Student: What is the target, and where does the binder sit?

Tutor: It is a bacterial YdcH family protein. A 68-residue minibinder lies against its helices, on leucines and alanines bordered by charged and polar side chains. All structures and outcomes here come from computation, not experiment.

Student: The target sequence is: MQVDHHPLALEFPEFKDKIHALKLQDAHFAKLFGEYDEADKAINRAENGVEHMADTALENLKKLRINLKDQLFQLLQNTAQA

The starting binder is: SEAEAVARRAQRAAEGIDDPSLRQMLQQIIAALAAGGSLGLLQLVLRLVERQVEEDAERRAQRQHHHQ

In silico complex, binder last:
């Protein structure tokens, strides 16, 4: 199994280790991370032409990804363990 | 169709979301995905909506000050 290098750890590289730790330790963070990851993969499939998606659906899914990213960032900042 | 059934479930579940901005955004996503026939994405959004509803219900259960 290969972990995609793409979404959250690339957006917040300074939190890479914390992201990994919270995925294991915090059920709320893990749920949000999974939803972000699934949304990001769906967006990538549509943009790469692997799966067709209407333009309005894609635009709204991108807004959802941003909302999830913002929630994840708040959790990373609120529990910063640097 | 299956996509329409999942979309109906997702729209009904989204009514339980407390934040009106988030509720509206998710309802728009569901409608757009249903029009495009994207069953797999509708199932993803349904799970997300159900998670949000559960979290909102837990948050409301922890806030009892309006009753006291």
């Amino acid at each position: 199994m290969q972990v995609d290098h793409h979404p959250l750890a690339l957006e917040f590289p300074e939190f890479k280790d914390k992201i990994h730790a919270l995925k294991l330790q915090d059920a709320h963070f893990a749920k949000l991370f999974g939803e972000y990851d699934e949304a990001d993969k769906a967006i990538n499939r549509a943009e790469n032409g692997v799966e067709h998606m209407a333009d309005t659906a894609l635009e709204n899914l991108k807004k959802l990804r941003i909302n999830l990213k913002d929630q994840l960032f708040q959790l990373l900042q609120n529990t910063a363990q640097a | 169709s299956e996509a329409e059934a999942v979309a109906r479930r997702a729209q009904r579940a989204a009514e339980g979301i407390d934040d009106p901005s988030l509720r509206q955004m998710l309802q728009q996503i569901i409608a757009a995905l249903a029009a495009g026939g994207s069953l797999g994405l509708l199932q993803l959004v349904l799970r997300l909506v159900e998670r949000q509803v559960e979290e909102d219900a837990e948050r409301r259960a922890q806030r009892q000050h309006h009753h006291q």

Does serine in place of binder Ile29, with histidine in place of Arg51, reduce affinity?

Tutor: Yes, predicted affinity decreases. Ile29, on helix 2, rests against target Asn60 and Leu64, while Arg51, on helix 3, forms a salt bridge with target Glu35. The mutant cannot be placed reliably, and either substitution could be responsible.

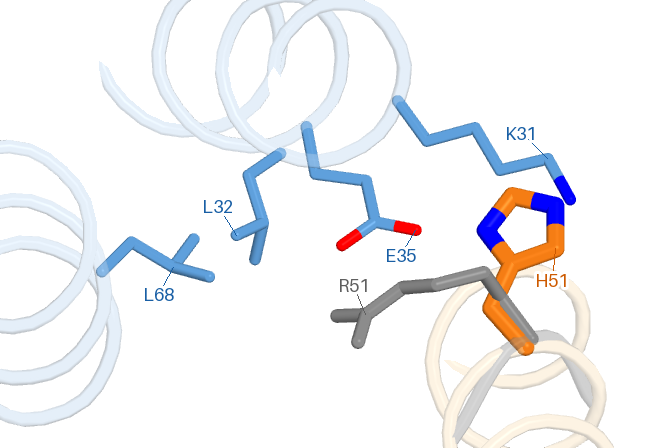
Histidine (orange) in place of Arg51 (gray), overlaid on the earlier pose, with target Lys31 and Glu35 (blue). In every panel, a dashed line is a polar contact in that particular model; the text goes by what most predictions agree on, which may be fewer bonds.

Student: What do histidine in place of Ile29 and tryptophan in place of Leu41 do to affinity?

Tutor: They lower it sharply in the prediction, leaving no dependable pose. Leu41 normally meets target Ala42 and Met53. Bulk there or polarity at 29 may disrupt the fit.

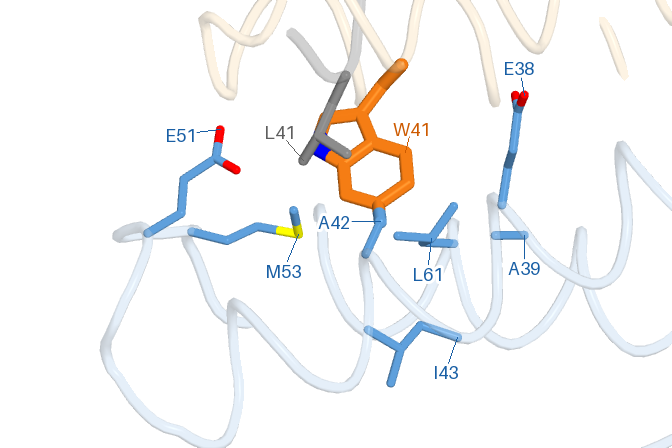
Tryptophan in place of Leu41, near target Ala42 and Met53.

Student: Is the mutant with leucine in place of Ile29 worth pursuing?

Tutor: Yes, it is predicted to bind far better and becomes the running best. Leu29 keeps target Asn60 and trades Leu64 for Ala57 and Leu61, though binder Leu41 loses target Met53. Branching farther from the backbone probably suits this hydrophobic patch.

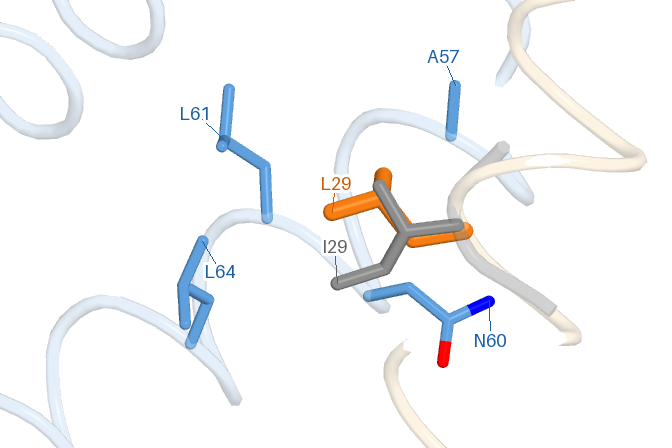
Leucine in place of Ile29, among target Ala57, Asn60, Leu61 and Leu64.

Student: Would proline in place of Leu29, with leucine in place of Glu55, compromise the hold?

Tutor: Yes, a severe loss is expected, with no clear binding arrangement. Proline may distort helix 2, and leucine cannot reproduce Glu55's hydrogen bond to target His28.

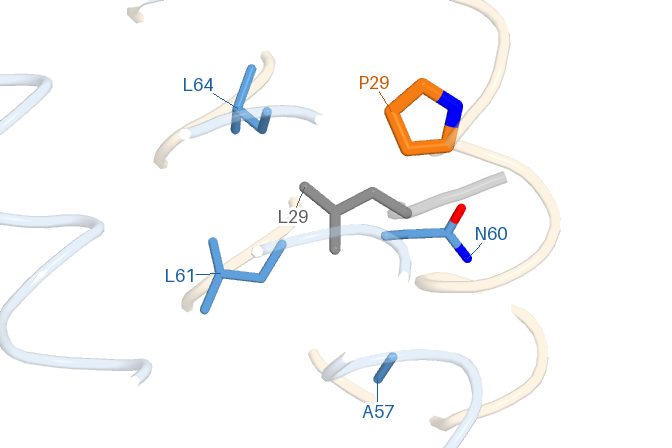
Proline in place of Leu29, near target Ala57 and Leu61.

Student: Does lysine in place of Leu48 make a better binder?

Tutor: No, a far worse one by prediction. Leu48 lies against target Glu35, Leu64 and Leu68. Lysine's placement is uncertain, but burying a charge beside two leucines is probably costly.

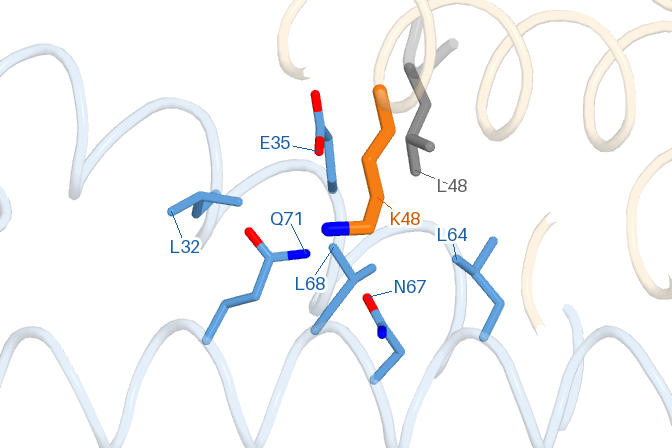
Lysine in place of Leu48, overlaid on the earlier pose, with target Glu35, Leu64 and Leu68.

Student: Do leucine in place of Met25 and lysine in place of Leu29 reduce affinity?

Tutor: Yes, computed affinity falls steeply, and no convincing complex emerges. Met25 normally touches target Lys63 and Leu64. Charge in Leu29's hydrophobic patch is a plausible cause, but the effects are not separated.

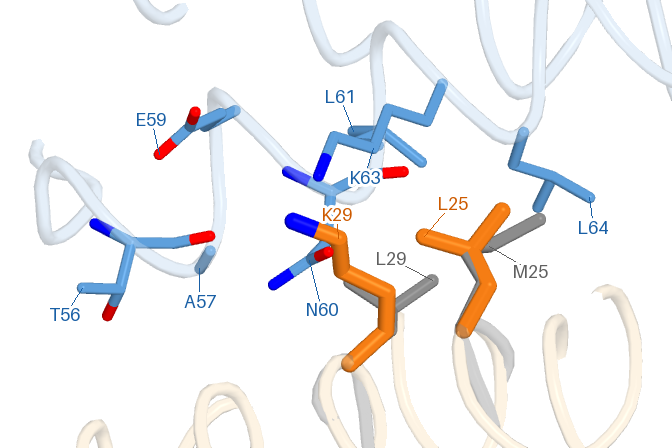
Leucine and lysine in place of Met25 and Leu29, overlaid on the earlier pose, with target Leu61, Lys63 and Leu64.

Student: What does tryptophan in place of Leu29 do?

Tutor: It greatly lowers predicted affinity and leaves the pose unresolved. Hydrophobicity alone seems insufficient: the double ring is probably too large for the space by target Ala57, Asn60 and Leu61.

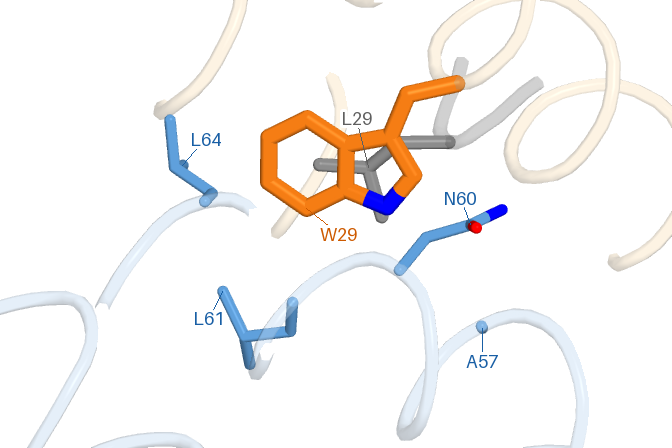
Tryptophan in place of Leu29, near target Ala57, Asn60 and Leu61.

Student: Is tryptophan in place of Arg51 worth pursuing?

Tutor: No, modelled binding is far worse. In the running best, Arg51 lies along target Lys31 and Leu32 and pairs with Glu35. The mutant has no trustworthy pose, but a rigid, neutral ring cannot supply that salt bridge.

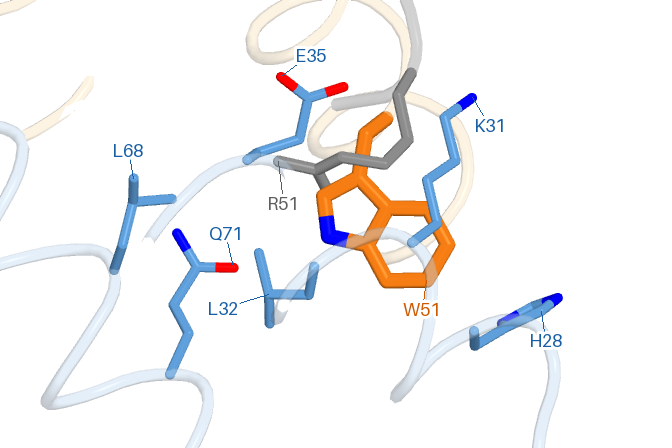
Tryptophan in place of Arg51, near target Lys31, Leu32 and Glu35.

Student: Would tryptophan in place of Met25, with aspartate in place of Gln28, compromise the hold?

Tutor: Yes, the predicted hold weakens greatly, although binder Arg47 gains a salt bridge to target Glu38. Position 25 leaves target Lys63 and Leu64 for Asn67, while 28 only grazes Asn60 either way. Lost packing may matter, though neither substitution is tested alone.

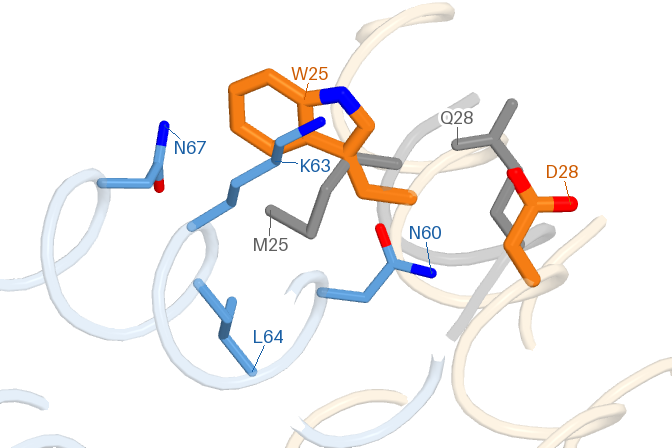
Tryptophan and aspartate in place of Met25 and Gln28, near target Asn60, Leu64 and Asn67.

Student: Does valine in place of Arg51 improve the binder?

Tutor: No, it is predicted to be much worse. Valine still touches target Lys31 and Glu35 but loses Leu32 and the salt bridge, suggesting that reach and charge matter. Binder Leu41 also shifts from target Ala42 to Glu51 and Met53.

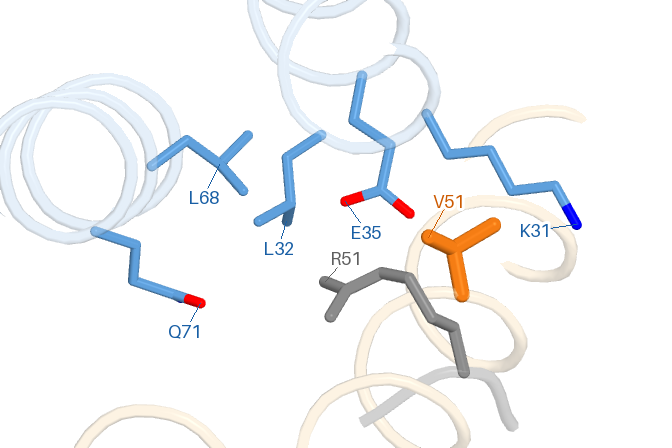
Valine in place of Arg51, near target Lys31, Leu32 and Glu35.

Student: Does asparagine in place of Glu55 reduce affinity?

Tutor: No, computed affinity seems steady, and the running best stays. The hydrogen bond and packing with target His28 fade to a glancing contact, so they appear dispensable here.

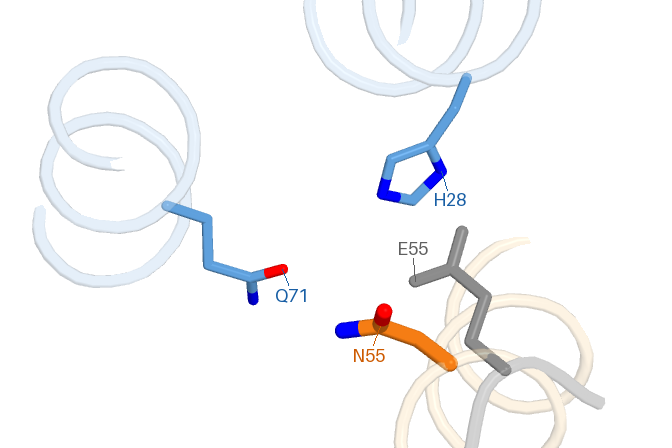
Asparagine in place of Glu55, near target His28 and Gln71.

Student: What do valine in place of Leu41 and glycine in place of Arg51 do?

Tutor: They lower predicted affinity. Position 41 moves from target Ala42 to Met53, and glycine merely brushes Lys31. New hydrogen bonds, from binder Gly36 and Ser38 to target Ala54 and Glu51, apparently cannot offset the lost packing and salt bridge.

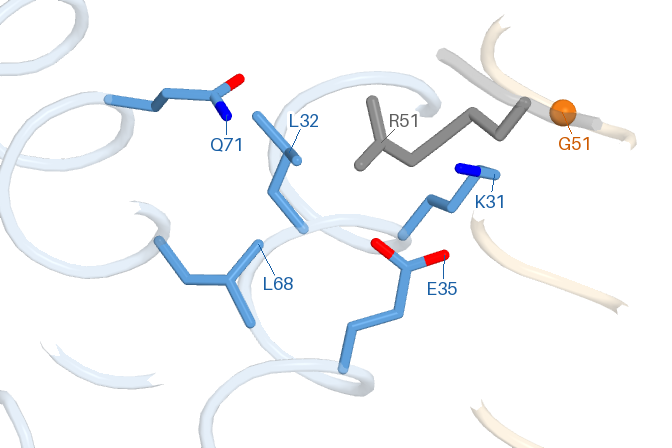
Glycine in place of Arg51, near target Lys31 and Glu35.

Student: Is phenylalanine in place of Met25, with lysine in place of Arg51, worth pursuing?

Tutor: No, it is expected to bind far worse, and its placement is unclear. The ring may fit poorly against target Lys63 and Leu64, or lysine, though positive, may not match arginine's geometry at Glu35.

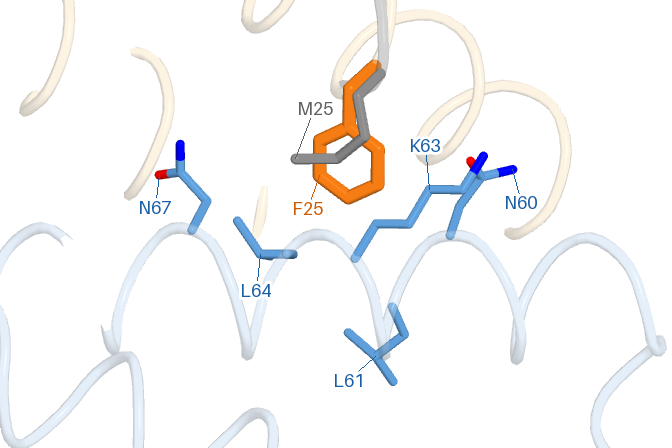
Phenylalanine in place of Met25, overlaid on the earlier pose, with target Lys63 and Leu64.

Student: Would aspartate in place of Gln52 compromise the hold?

Tutor: Yes, badly, according to the prediction. Gln52 hydrogen-bonds to target Gln71. Aspartate is shorter, charged and unable to donate such a bond, though without a reliable pose that explanation is tentative.

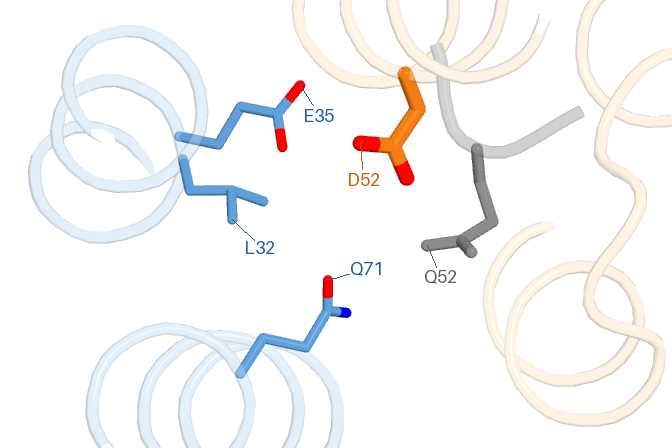
Aspartate in place of Gln52, near target Glu35 and Gln71.

Student: Does valine in place of Leu48 make a better binder?

Tutor: Yes, the prediction says so, and it joins Leu29 in the running best. Valine keeps target Glu35 and Leu64 but releases Leu68, while binder Arg47 gains a salt bridge to target Glu38. A smaller hydrophobic group may let the helix settle better.

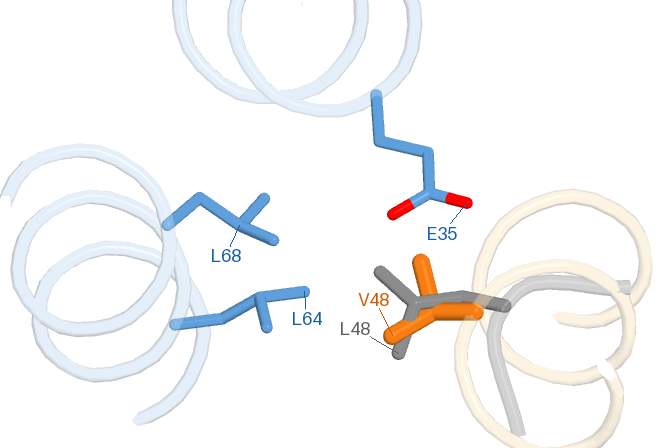
Valine in place of Leu48, near target Glu35, Leu64 and Leu68.

Student: Do lysine in place of Ser38 and aspartate in place of Glu55 reduce affinity?

Tutor: No, predicted affinity increases, and both are carried forward. Ser38, in a binder loop, has no lasting contact, whereas lysine forms a salt bridge with target Glu51 and a hydrogen bond to the His52 backbone. Asp55 keeps the contacts with target His28, and packing against target Glu35 passes from binder Arg51 to Leu44. Either substitution could supply the gain.

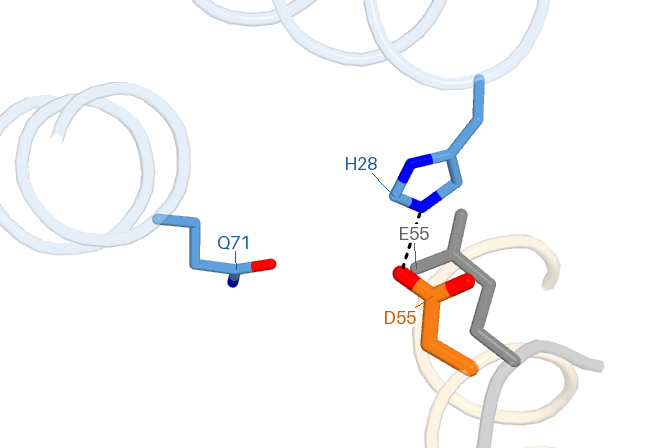
Aspartate in place of Glu55, near target His28 and Gln71.

Student: What does alanine in place of Glu58 do?

Tutor: Nothing meaningful to modelled affinity, so it is not kept. Neither side chain engages the target consistently.

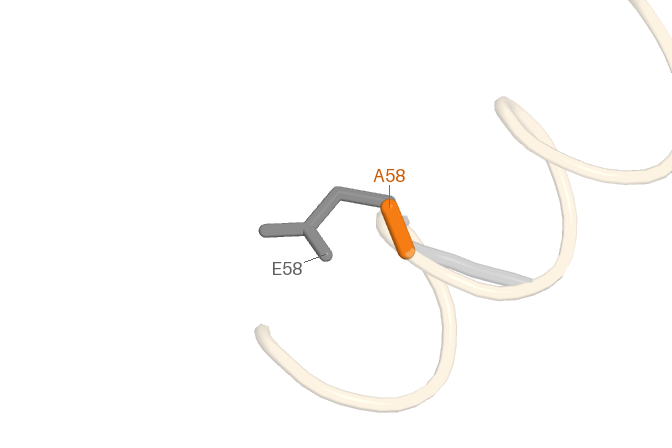
Alanine in place of Glu58, with no target residue close enough to draw.

Student: Is asparagine in place of Gln28, with glutamate in place of Lys38, worth pursuing?

Tutor: Not for binding, which is predicted to be about the same, so the running best stands. Position 28 still skims target Asn60, while 38 loses its bonds to Glu51 and His52. That argues against crediting Lys38 alone for the earlier gain.

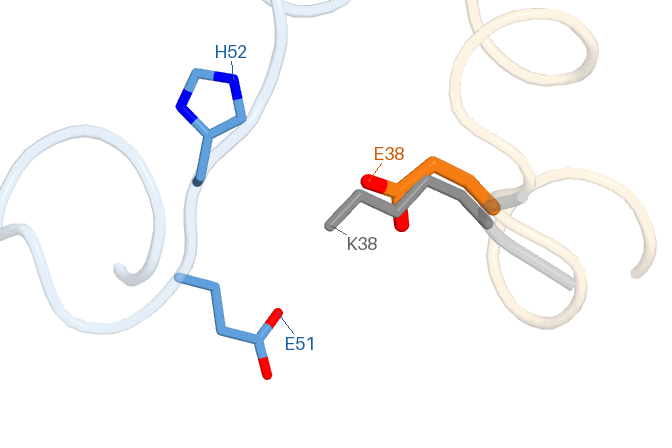
Glutamate in place of binder Lys38, near target Glu51 and His52.

Student: Would lysine in place of Leu44 compromise the hold?

Tutor: Unlikely; the computed hold stays about level, and Leu44 remains. Leucine touches target Glu35 and Glu38. Lysine pairs with Glu38 but approaches positive target Arg45, while binder Arg47 loses its bridge and Val48 loses target Leu64. These changes may cancel.

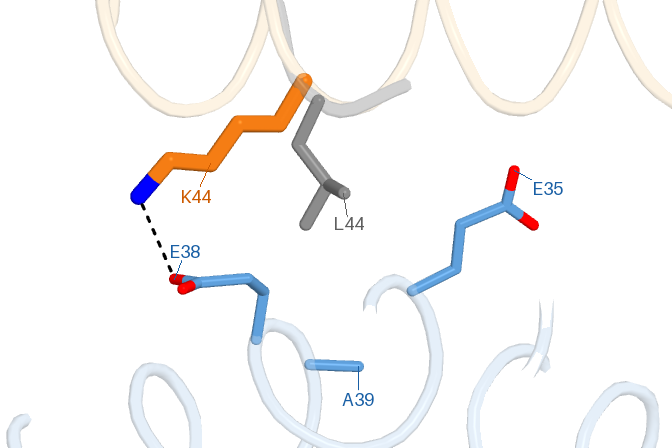
Lysine in place of Leu44, near target Glu35, Glu38 and Ala39.

Student: Which design is best overall?

Tutor: The one carrying Leu29, Lys38, Val48 and Asp55, predicted to bind far better than the start: SEAEAVARRAQRAAEGIDDPSLRQMLQQLIAALAAGGKLGLLQLVLRVVERQVEDDAERRAQRQHHHQ

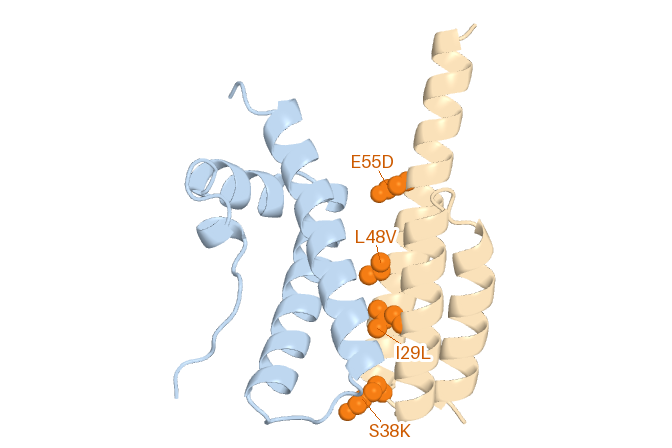
The final complex, with the target pale blue, the binder pale orange and side chains that differ from the start as orange spheres.

Student: What does this target want from a binder?

Tutor: The predictions favor modestly sized hydrophobic side chains against target Ala57, Leu61 and Leu64: leucine at binder position 29, valine at 48 and probably methionine at 25, which is only changed in pairs. They also favor arginine at 51, reaching target Glu35, and glutamine at 52, bonding to target Gln71. Binder positions 38, 44, 55 and 58 look more forgiving.

They disfavor tryptophan at 29 or 51, valine at 51, lysine at 48 and aspartate at 52. Paired substitutions also caution, less firmly, against aromatic rings at 25 and against polar residues or proline at 29.